# A nanobody against an actinomycete sensor histidine kinase

The target was a sensor histidine kinase from Actinomycetes, possibly a single domain of it.

Target sequence: MAWRIYPTALDELGLRAALAGVAERAGVPVTVHDGLAARPASEIETAVYFVAREAITNAVKHAGAHDILVVLTEDERTVSVAISDDGRGGADPSGSGLSGLARRVLALDGTFTVDSPPGGPTRIAATLPKEPPCG

Starting nanobody, numbered sequentially rather than by an antibody scheme: QVQLQESGGGLVQPGGSLRLSCAASGRILIIIEVSWFRQAPGKEREFVAVASWSGRFTFYADSVQGRFTVSRDDAKNTVYLQMNSLKPEDTAVYYCAIWAAVRGLPPGLYWGQGTQVTVSA

The two are predicted to dock like this:
Amino acid sequence: MAWRIYPTALDELGLRAALAGVAERAGVPVTVHDGLAARPASEIETAVYFVAREAITNAVKHAGAHDILVVLTEDERTVSVAISDDGRGGADPSGSGLSGLARRVLALDGTFTVDSPPGGPTRIAATLPKEPPCG
Amino acid sequence: QVQLQESGGGLVQPGGSLRLSCAASGRILIIIEVSWFRQAPGKEREFVAVASWSGRFTFYADSVQGRFTVSRDDAKNTVYLQMNSLKPEDTAVYYCAIWAAVRGLPPGLYWGQGTQVTVSA
Repeated sequence: MAWRIYPTALDELGLRAALAGVAERAGVPVTVHDGLAARPASEIETAVYFVAREAITNAVKHAGAHDILVVLTEDERTVSVAISDDGRGGADPSGSGLSGLARRVLALDGTFTVDSPPGGPTRIAATLPKEPPCG
Repeated sequence: QVQLQESGGGLVQPGGSLRLSCAASGRILIIIEVSWFRQAPGKEREFVAVASWSGRFTFYADSVQGRFTVSRDDAKNTVYLQMNSLKPEDTAVYYCAIWAAVRGLPPGLYWGQGTQVTVSA
């Protein structure tokens, strides 16, 4: 698994700075809660970044959201990202960019969930193990 | 692990008010959102309201907009649903839910047991 085009801002400035740039371009308020103590491994950081970016794009372009919340957390074994928007919901987890990201998260032995009932809210989450699978 | 306890339901006349409470406990790393849902007899569970734990946004179903208000008390890990101008169609079991990161698990929804609200003359 590889992200052949790695965002330069993510690599050099870290996840918070890269997401701040996405948030500034979103056109609606985006709040990022960064609960990570340390910078995750490159593949995990990249997956988290693209999940959050795609979720923000979908909230703005497809759900009509007025506010978006991004929460980054970790525990001893995992890193998680959770994105919520106040839009009208109805996101299709099998559509376009979400399905590709779900497959990439699964390839890292992670989990990917979308909960987007009609009328909202939309909730997207990914959780990735800190240790590569070796089992 | 995560426990949610609702209270405050009951019987009320049309036009009256109730305040529901939902207290959360357990090994929670962070609460992302608190939500209220309701289920009337013979119907599917429907969304009522959501608030981010940070207070960043609050969203209500059209049917309750302007009548219901979500609030919280961070010191008690407790969420409230203030229900004003109640109508017979608000009769339902009301459930609170949190979307939270819990140690050792992916972020997920955790549900309370529900509290009955009955609006009748």

All structures and binding outcomes here were predicted by computation, and none was measured.

## CDR3 and the surroundings of target Arg123

R103K was likely a wash for binding. In the starting design, which served as the first template, Arg103 of CDR3 formed a salt bridge with Glu76 in a target loop. Lysine kept the positive charge but found no stable partner. Since losing the bridge made little difference, it probably contributed little, as is common for exposed ion pairs. The template kept its arginine.

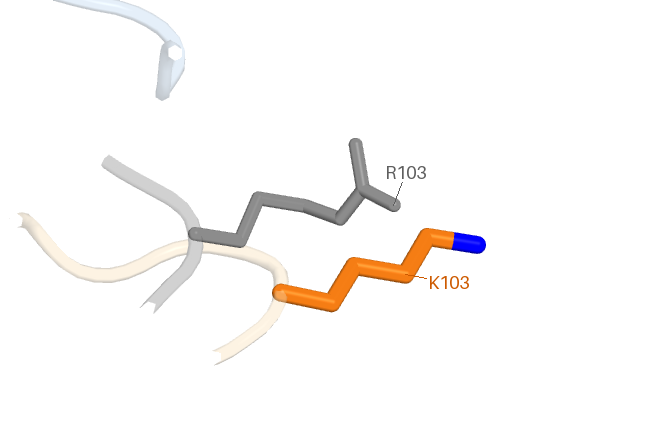
R103K with the old binder laid onto the new pose and no target residue near enough to draw; close-ups show the old side chain in gray, the new one in orange and target residues in blue. Only one of the repeated predictions is pictured each time, with dashes for its possible hydrogen bonds; the text follows the consensus of the predictions, so the two can differ.

The S35Y mutant behaved in the model as a severely compromised binder. Ser35, in CDR1, had hydrogen-bonded to Arg123 on a target strand, and with tyrosine the nanobody could no longer be placed reliably. Tyrosine also has a hydroxyl, but it sits at the far end of a large ring, for which there was presumably no room.

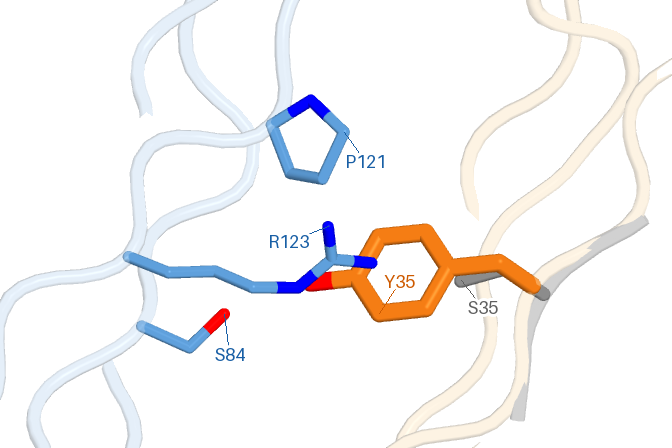
S35Y laid onto the earlier design's pose, with target Ser84, Pro121 and Arg123.

With L109G, the predicted interaction was undermined. Leu109 of CDR3 had only grazed the target's Asp115 and Arg123, yet the glycine mutant had no well-defined binding mode. Such light contact hardly explains the loss. The leucine may also have supported CDR3, which glycine would leave more flexible.

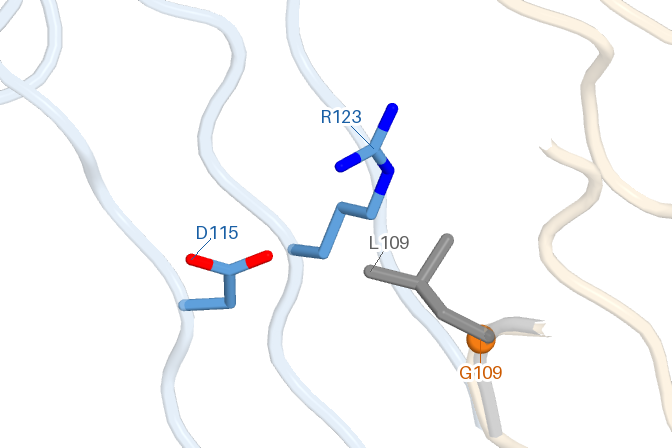
L109G beside target Asp115 and Arg123.

## CDR2 and its CDR1 neighbours

For the S54D mutant, the predicted strength of binding grew. Ser54 in CDR2 had made no lasting contact, whereas the aspartate brushed Thr31 and Leu69 on the target's strands. Elsewhere, framework Phe47 lost its packing against target Pro121. These changes do not account for the gain, although an aspartate can help organize the turn it sits in. This mutant became the template.

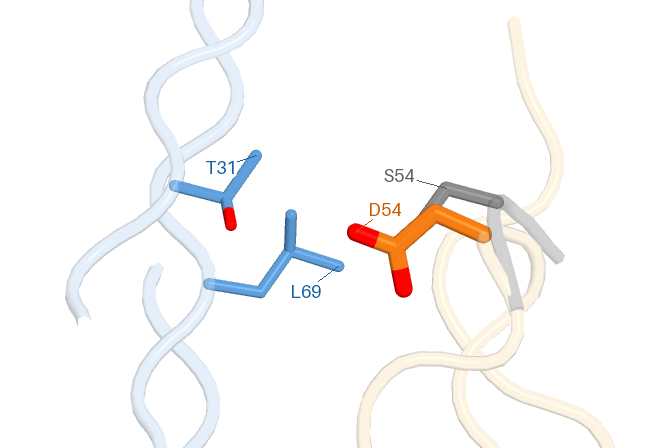
S54D near target Thr31 and Leu69.

When S35K and D54N were tried together, modelled binding dropped steeply. The template's Ser35 had bonded to target Arg123, and its Asp54 had lain near target Thr31 and Leu69, but the mutant gave no trustworthy pose. A long, positive lysine facing an arginine is a plausible culprit. However, asparagine also removed the charge at position 54, and the two effects could not be separated.

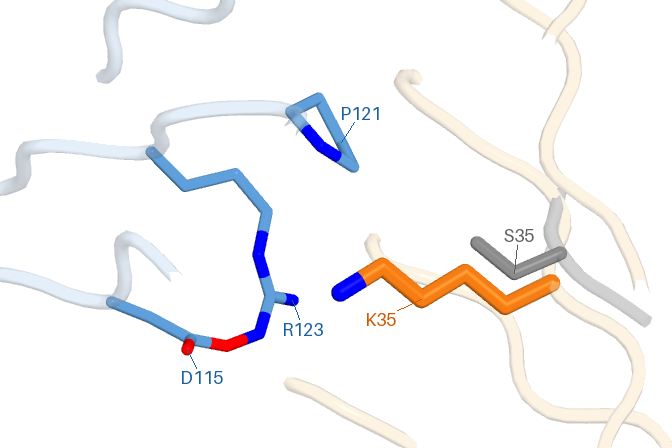
S35K with target Asp115, Pro121 and Arg123.

With I30H and F57H, binding probably deteriorated. In CDR1, Ile30 had packed against the target's His33 and Val71, while His30 lay against Val71 and Thr73. In CDR2, Phe57 had covered target Asp67 and the stretch from Ser84 to Asp86. His57 left that stretch, packing against and hydrogen-bonding to target Thr31 and Asp67.

The binder's Glu33 also lost its packing on target Ser84, and its Arg56 lost a hydrogen bond to target Thr31. The new polar contacts apparently did not repay what was given up, though neither histidine could be blamed individually.

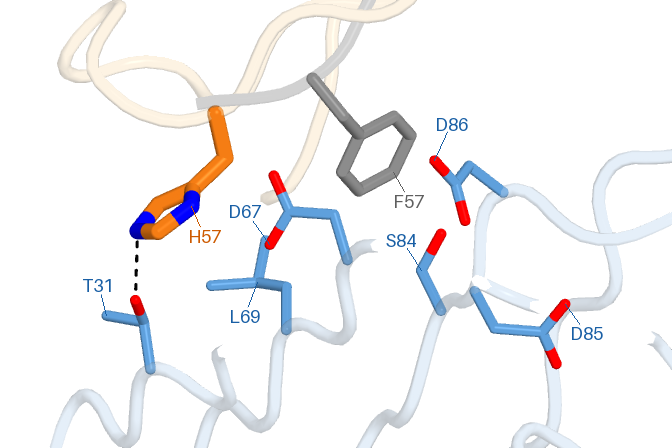
F57H among target Thr31, Asp67, Leu69, Ser84, Asp85 and Asp86.

## CDR1 at target Ser84 and Arg123

The pair E33D and G108T was likely a large improvement. Glu33 in CDR1 had made a hydrogen bond to target Ser84 and a salt bridge to target Arg123, packing against both. The shorter aspartate kept the bond and the bridge without that packing. Position 108 in CDR3 had no persistent target contact as either glycine or threonine.

Meanwhile, the binder's Ile32 gained packing on target Ala82, and its Phe47 on the target's loop residues Gly119 and Gly120. A shorter acid may have let the surfaces settle closer, or threonine may have stiffened CDR3. Neither was tested alone, and both entered the template.

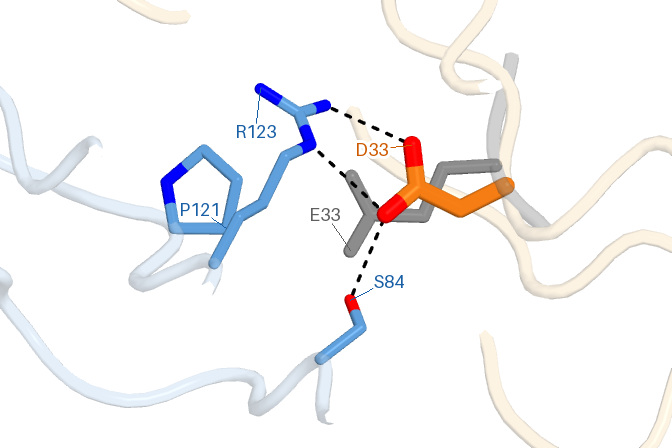
E33D with target Ser84, Pro121 and Arg123.

The mutant carrying S35N and R56H behaved as a weaker binder in the prediction. Locally little changed: Asn35 bonded to target Arg123 as serine had, and His56 in CDR2 rested on target Thr31 as arginine had. But the binder's Asp33 lost its hydrogen bond to target Ser84, and its Phe47 left target Gly119 and Gly120. Either substitution could have disturbed the seating, so preserving a residue's own contacts was no guarantee of preserving the rest.

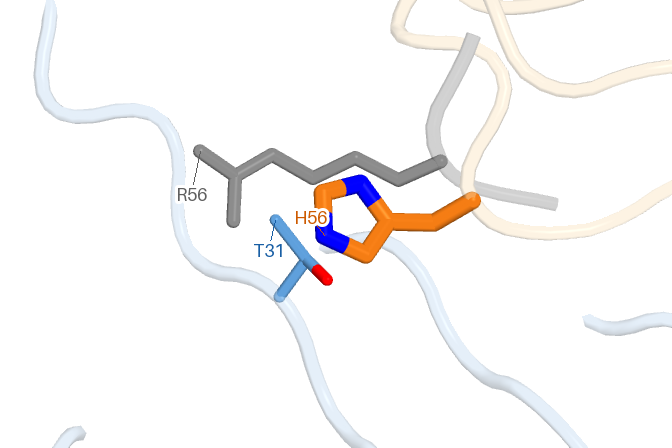
R56H against target Thr31.

## The CDR2 and CDR3 loops over the target's strands

Reverting position 54 with D54S badly undermined the predicted interaction. The aspartate had only skimmed target Thr31 and Leu69, while the serine formed a hydrogen bond to target Asp67. Over in CDR3, Pro106 lost its packing on target Thr127. The new bond was evidently no substitute for the aspartate, whose benefit may have been indirect. Asp54 stayed.

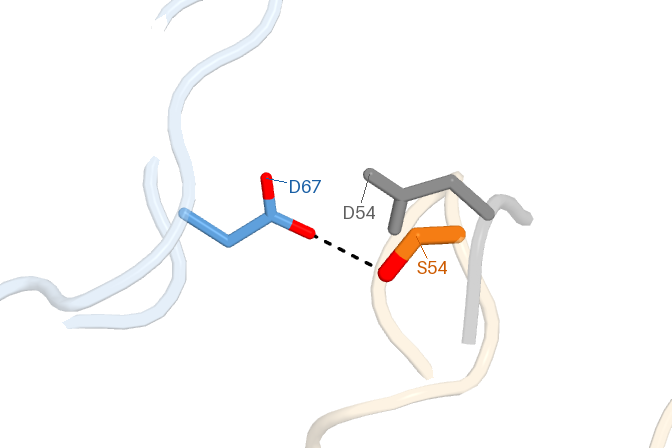
D54S with target Asp67, the old binder laid onto the new pose.

For the mutant with I32S and P106D, the computed strength of binding shrank sharply. Ile32 of CDR1 had packed on target Val71 and Ala82, and Pro106 of CDR3 on target Thr127. After the change, no convincing complex emerged. Both mutations put polar groups where nonpolar side chains had met the strands, and the second also removed a backbone restraint. Either or both could have been responsible.

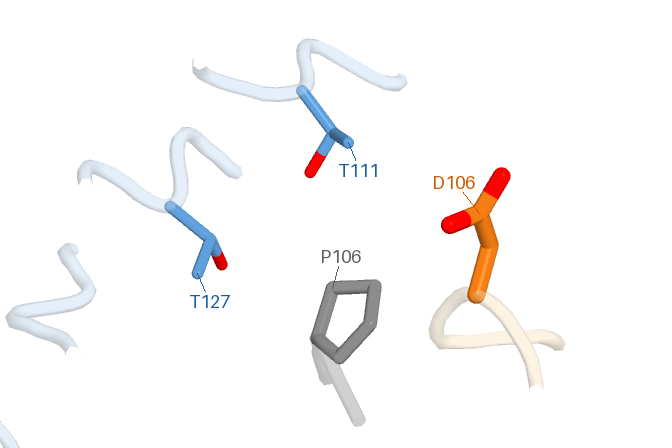
P106D laid onto the earlier design's pose, with target Thr111 and Thr127.

D33Q and F57N were tried together, and binding fell heavily, according to the model. Gln33 hydrogen-bonded to target Ser84 and Arg123 but, being neutral, could not keep the aspartate's salt bridge. Phe57 had spread across target Asp67, Ile68, Leu69 and Ser84 to Asp86, whereas Asn57 offered only a hydrogen bond to Asp67.

The binder's Phe47 also came off target Gly119, and its Trp99 off target Ala125. Charge pairing and aromatic packing were lost at once, leaving their shares of the damage unresolved.

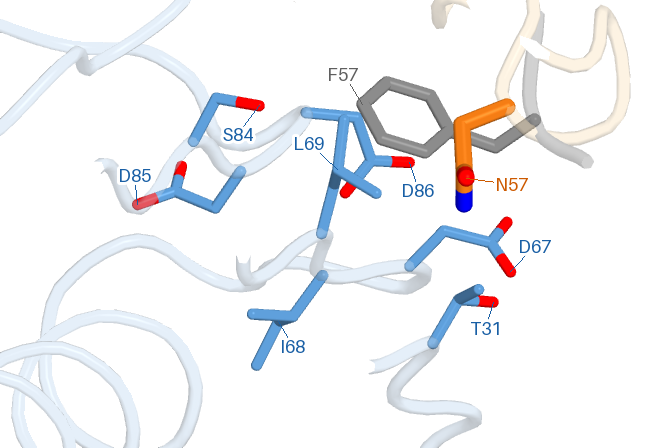
F57N with target Thr31, Asp67, Ile68, Leu69 and Ser84 to Asp86.

## CDR2 beside target Asp67 and Asp86

For the F59S mutant, binding probably improved. Phe59 in CDR2 had packed against the target's Asp86 and Arg88, while serine made only glancing contact with Asp86. The binder's Asp33 gained packing on target Ser84. A small polar residue may have suited this charged patch better, or removing the ring may have let CDR1 sit more snugly. Ser59 was carried into the template.

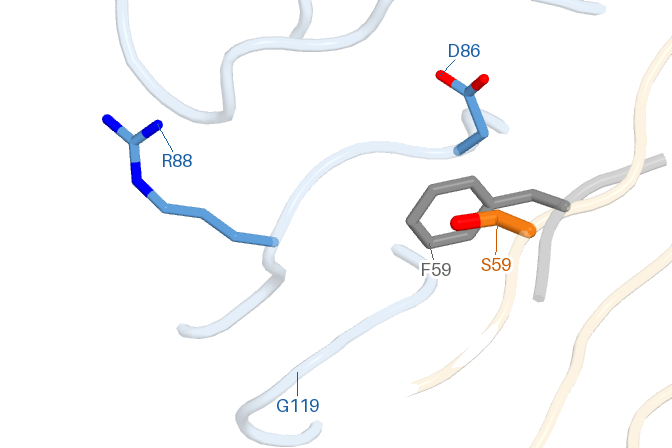
F59S near target Asp86, Arg88 and Gly119.

F57G was likely a major setback. The phenylalanine had lain over target Asp67, Ile68 and Ser84 to Asp86, and glycine retained only a faint touch on Asp67. The binder's neighbouring Arg56 also lost its packing on target Thr31. Unlike the ring at position 59, this one appeared essential to the fit, probably because its broad face covered a patch that histidine, asparagine and glycine all failed to span.

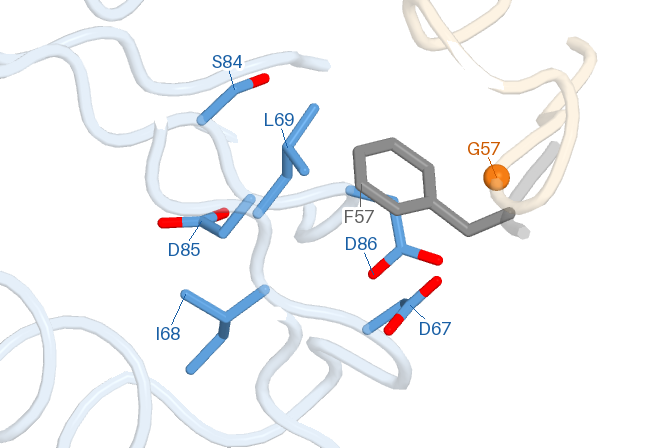
F57G with target Asp67, Ile68, Leu69 and Ser84 to Asp86.

The D54S mutant, made now on the Ser59 template, behaved as a much poorer binder in the model. Aspartate's light touch on target Thr31 and Leu69 gave way to an equally light one between serine and target Asp67, and the whole pose shifted.

The binder's Ile32 gained target Leu69 but lost Ala82, its Asp33 picked up target Pro121, and its Trp53 met target Thr31. Its Phe47 and Arg56 lost their packing on target Pro121 and Thr31, respectively. Aspartate thus beat serine in each background, perhaps by holding CDR2 in a shape that seated the nanobody well.

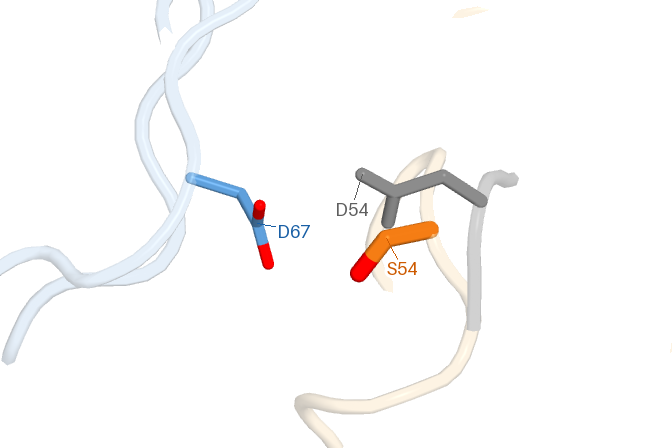
D54S beside target Asp67, with the old binder laid onto the new pose.

## CDR1 and CDR3 along target Val71 to Ala82

With I30F and G104A, the modelled interaction was weakened. Phe30 packed on target His33 and Val71 just as isoleucine had, and Ala104 in CDR3 kept glycine's backbone hydrogen bond to target Asp75. The only contact lost was the packing of binder Asp33 on target Ser84. The contacts explain little here, though added bulk at either site might have strained the fit.

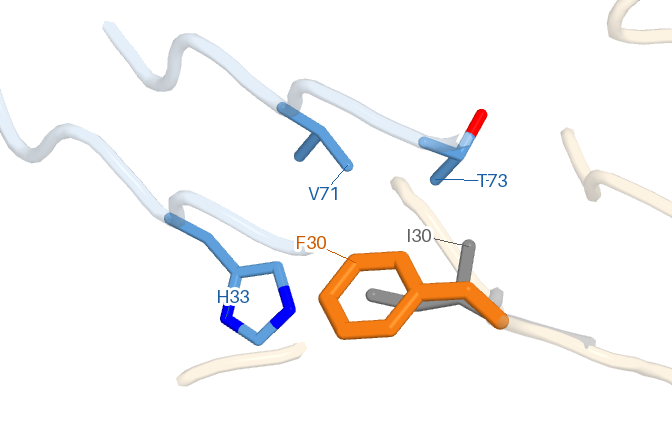
I30F with target His33, Val71 and Thr73.

For the P107K mutant, the expected strength of binding shrank greatly. Pro107 of CDR3 had nestled against Ser80, Ala82 and Ala125 on the target's strands, and the lysine mutant had no dependable pose. A compact ring suits such small residues. Lysine probably crowded them, brought a charge onto a largely nonpolar patch and loosened the loop.

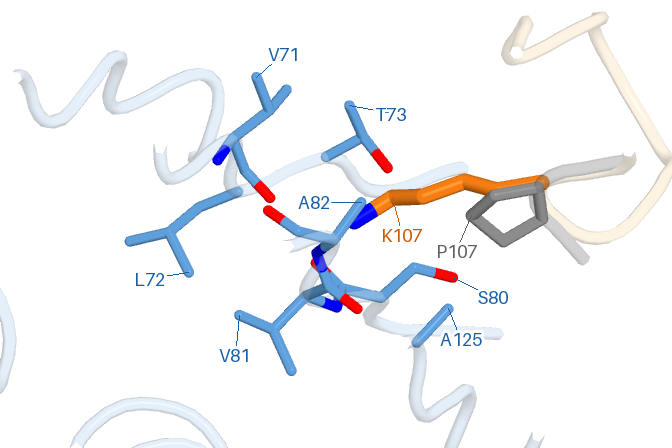
P107K laid onto the earlier design's pose, with target Val71 to Thr73, Ser80 to Ala82 and Ala125.

## What the target asks of a binder

The best design carried E33D, S54D, F59S and G108T. It was predicted to bind far better than the starting nanobody, with a confidently modelled interface.

Final sequence: QVQLQESGGGLVQPGGSLRLSCAASGRILIIIDVSWFRQAPGKEREFVAVASWDGRFTSYADSVQGRFTVSRDDAKNTVYLQMNSLKPEDTAVYYCAIWAAVRGLPPTLYWGQGTQVTVSA

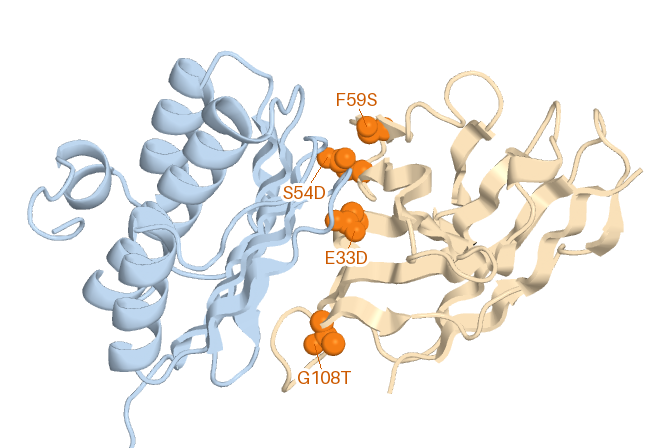
The whole final complex, with the target in pale blue, the binder in pale orange and the side chains that differ from the start as orange spheres.

The predictions favored a binder that met target Arg123 with an acid at position 33, which also bonded to target Ser84, and a small serine at 35. Around this polar centre they favored close nonpolar packing. The binder's Ile30 and Ile32 lay on target Val71, its Pro106 on Thr127, and its Pro107 on Ser80, Ala82 and Ala125, while Leu109 rested against Arg123. Binder Trp99 spanned target Ala82 to Ser84 and Arg123 to Ala125. Binder Phe37, Phe47 and Val50 covered the target loop from Pro117 to Pro121, although neither they nor the tryptophan were ever mutated.

In CDR2, the predictions favored phenylalanine at 57, serine over phenylalanine at 59, and aspartate over serine at 54 despite its scant contact. Asp33 and Thr108 were favored as a pair, and the salt bridge from binder position 103 appeared dispensable. The changes to avoid, by these predictions, were a bulky residue at 35, glycine at 57 or 109, and lysine at 107. Less certainly, since these came only in double mutants, the same held for a positive charge at 35, a neutral residue at 33 and polar replacements at 30, 32, 57 or 106.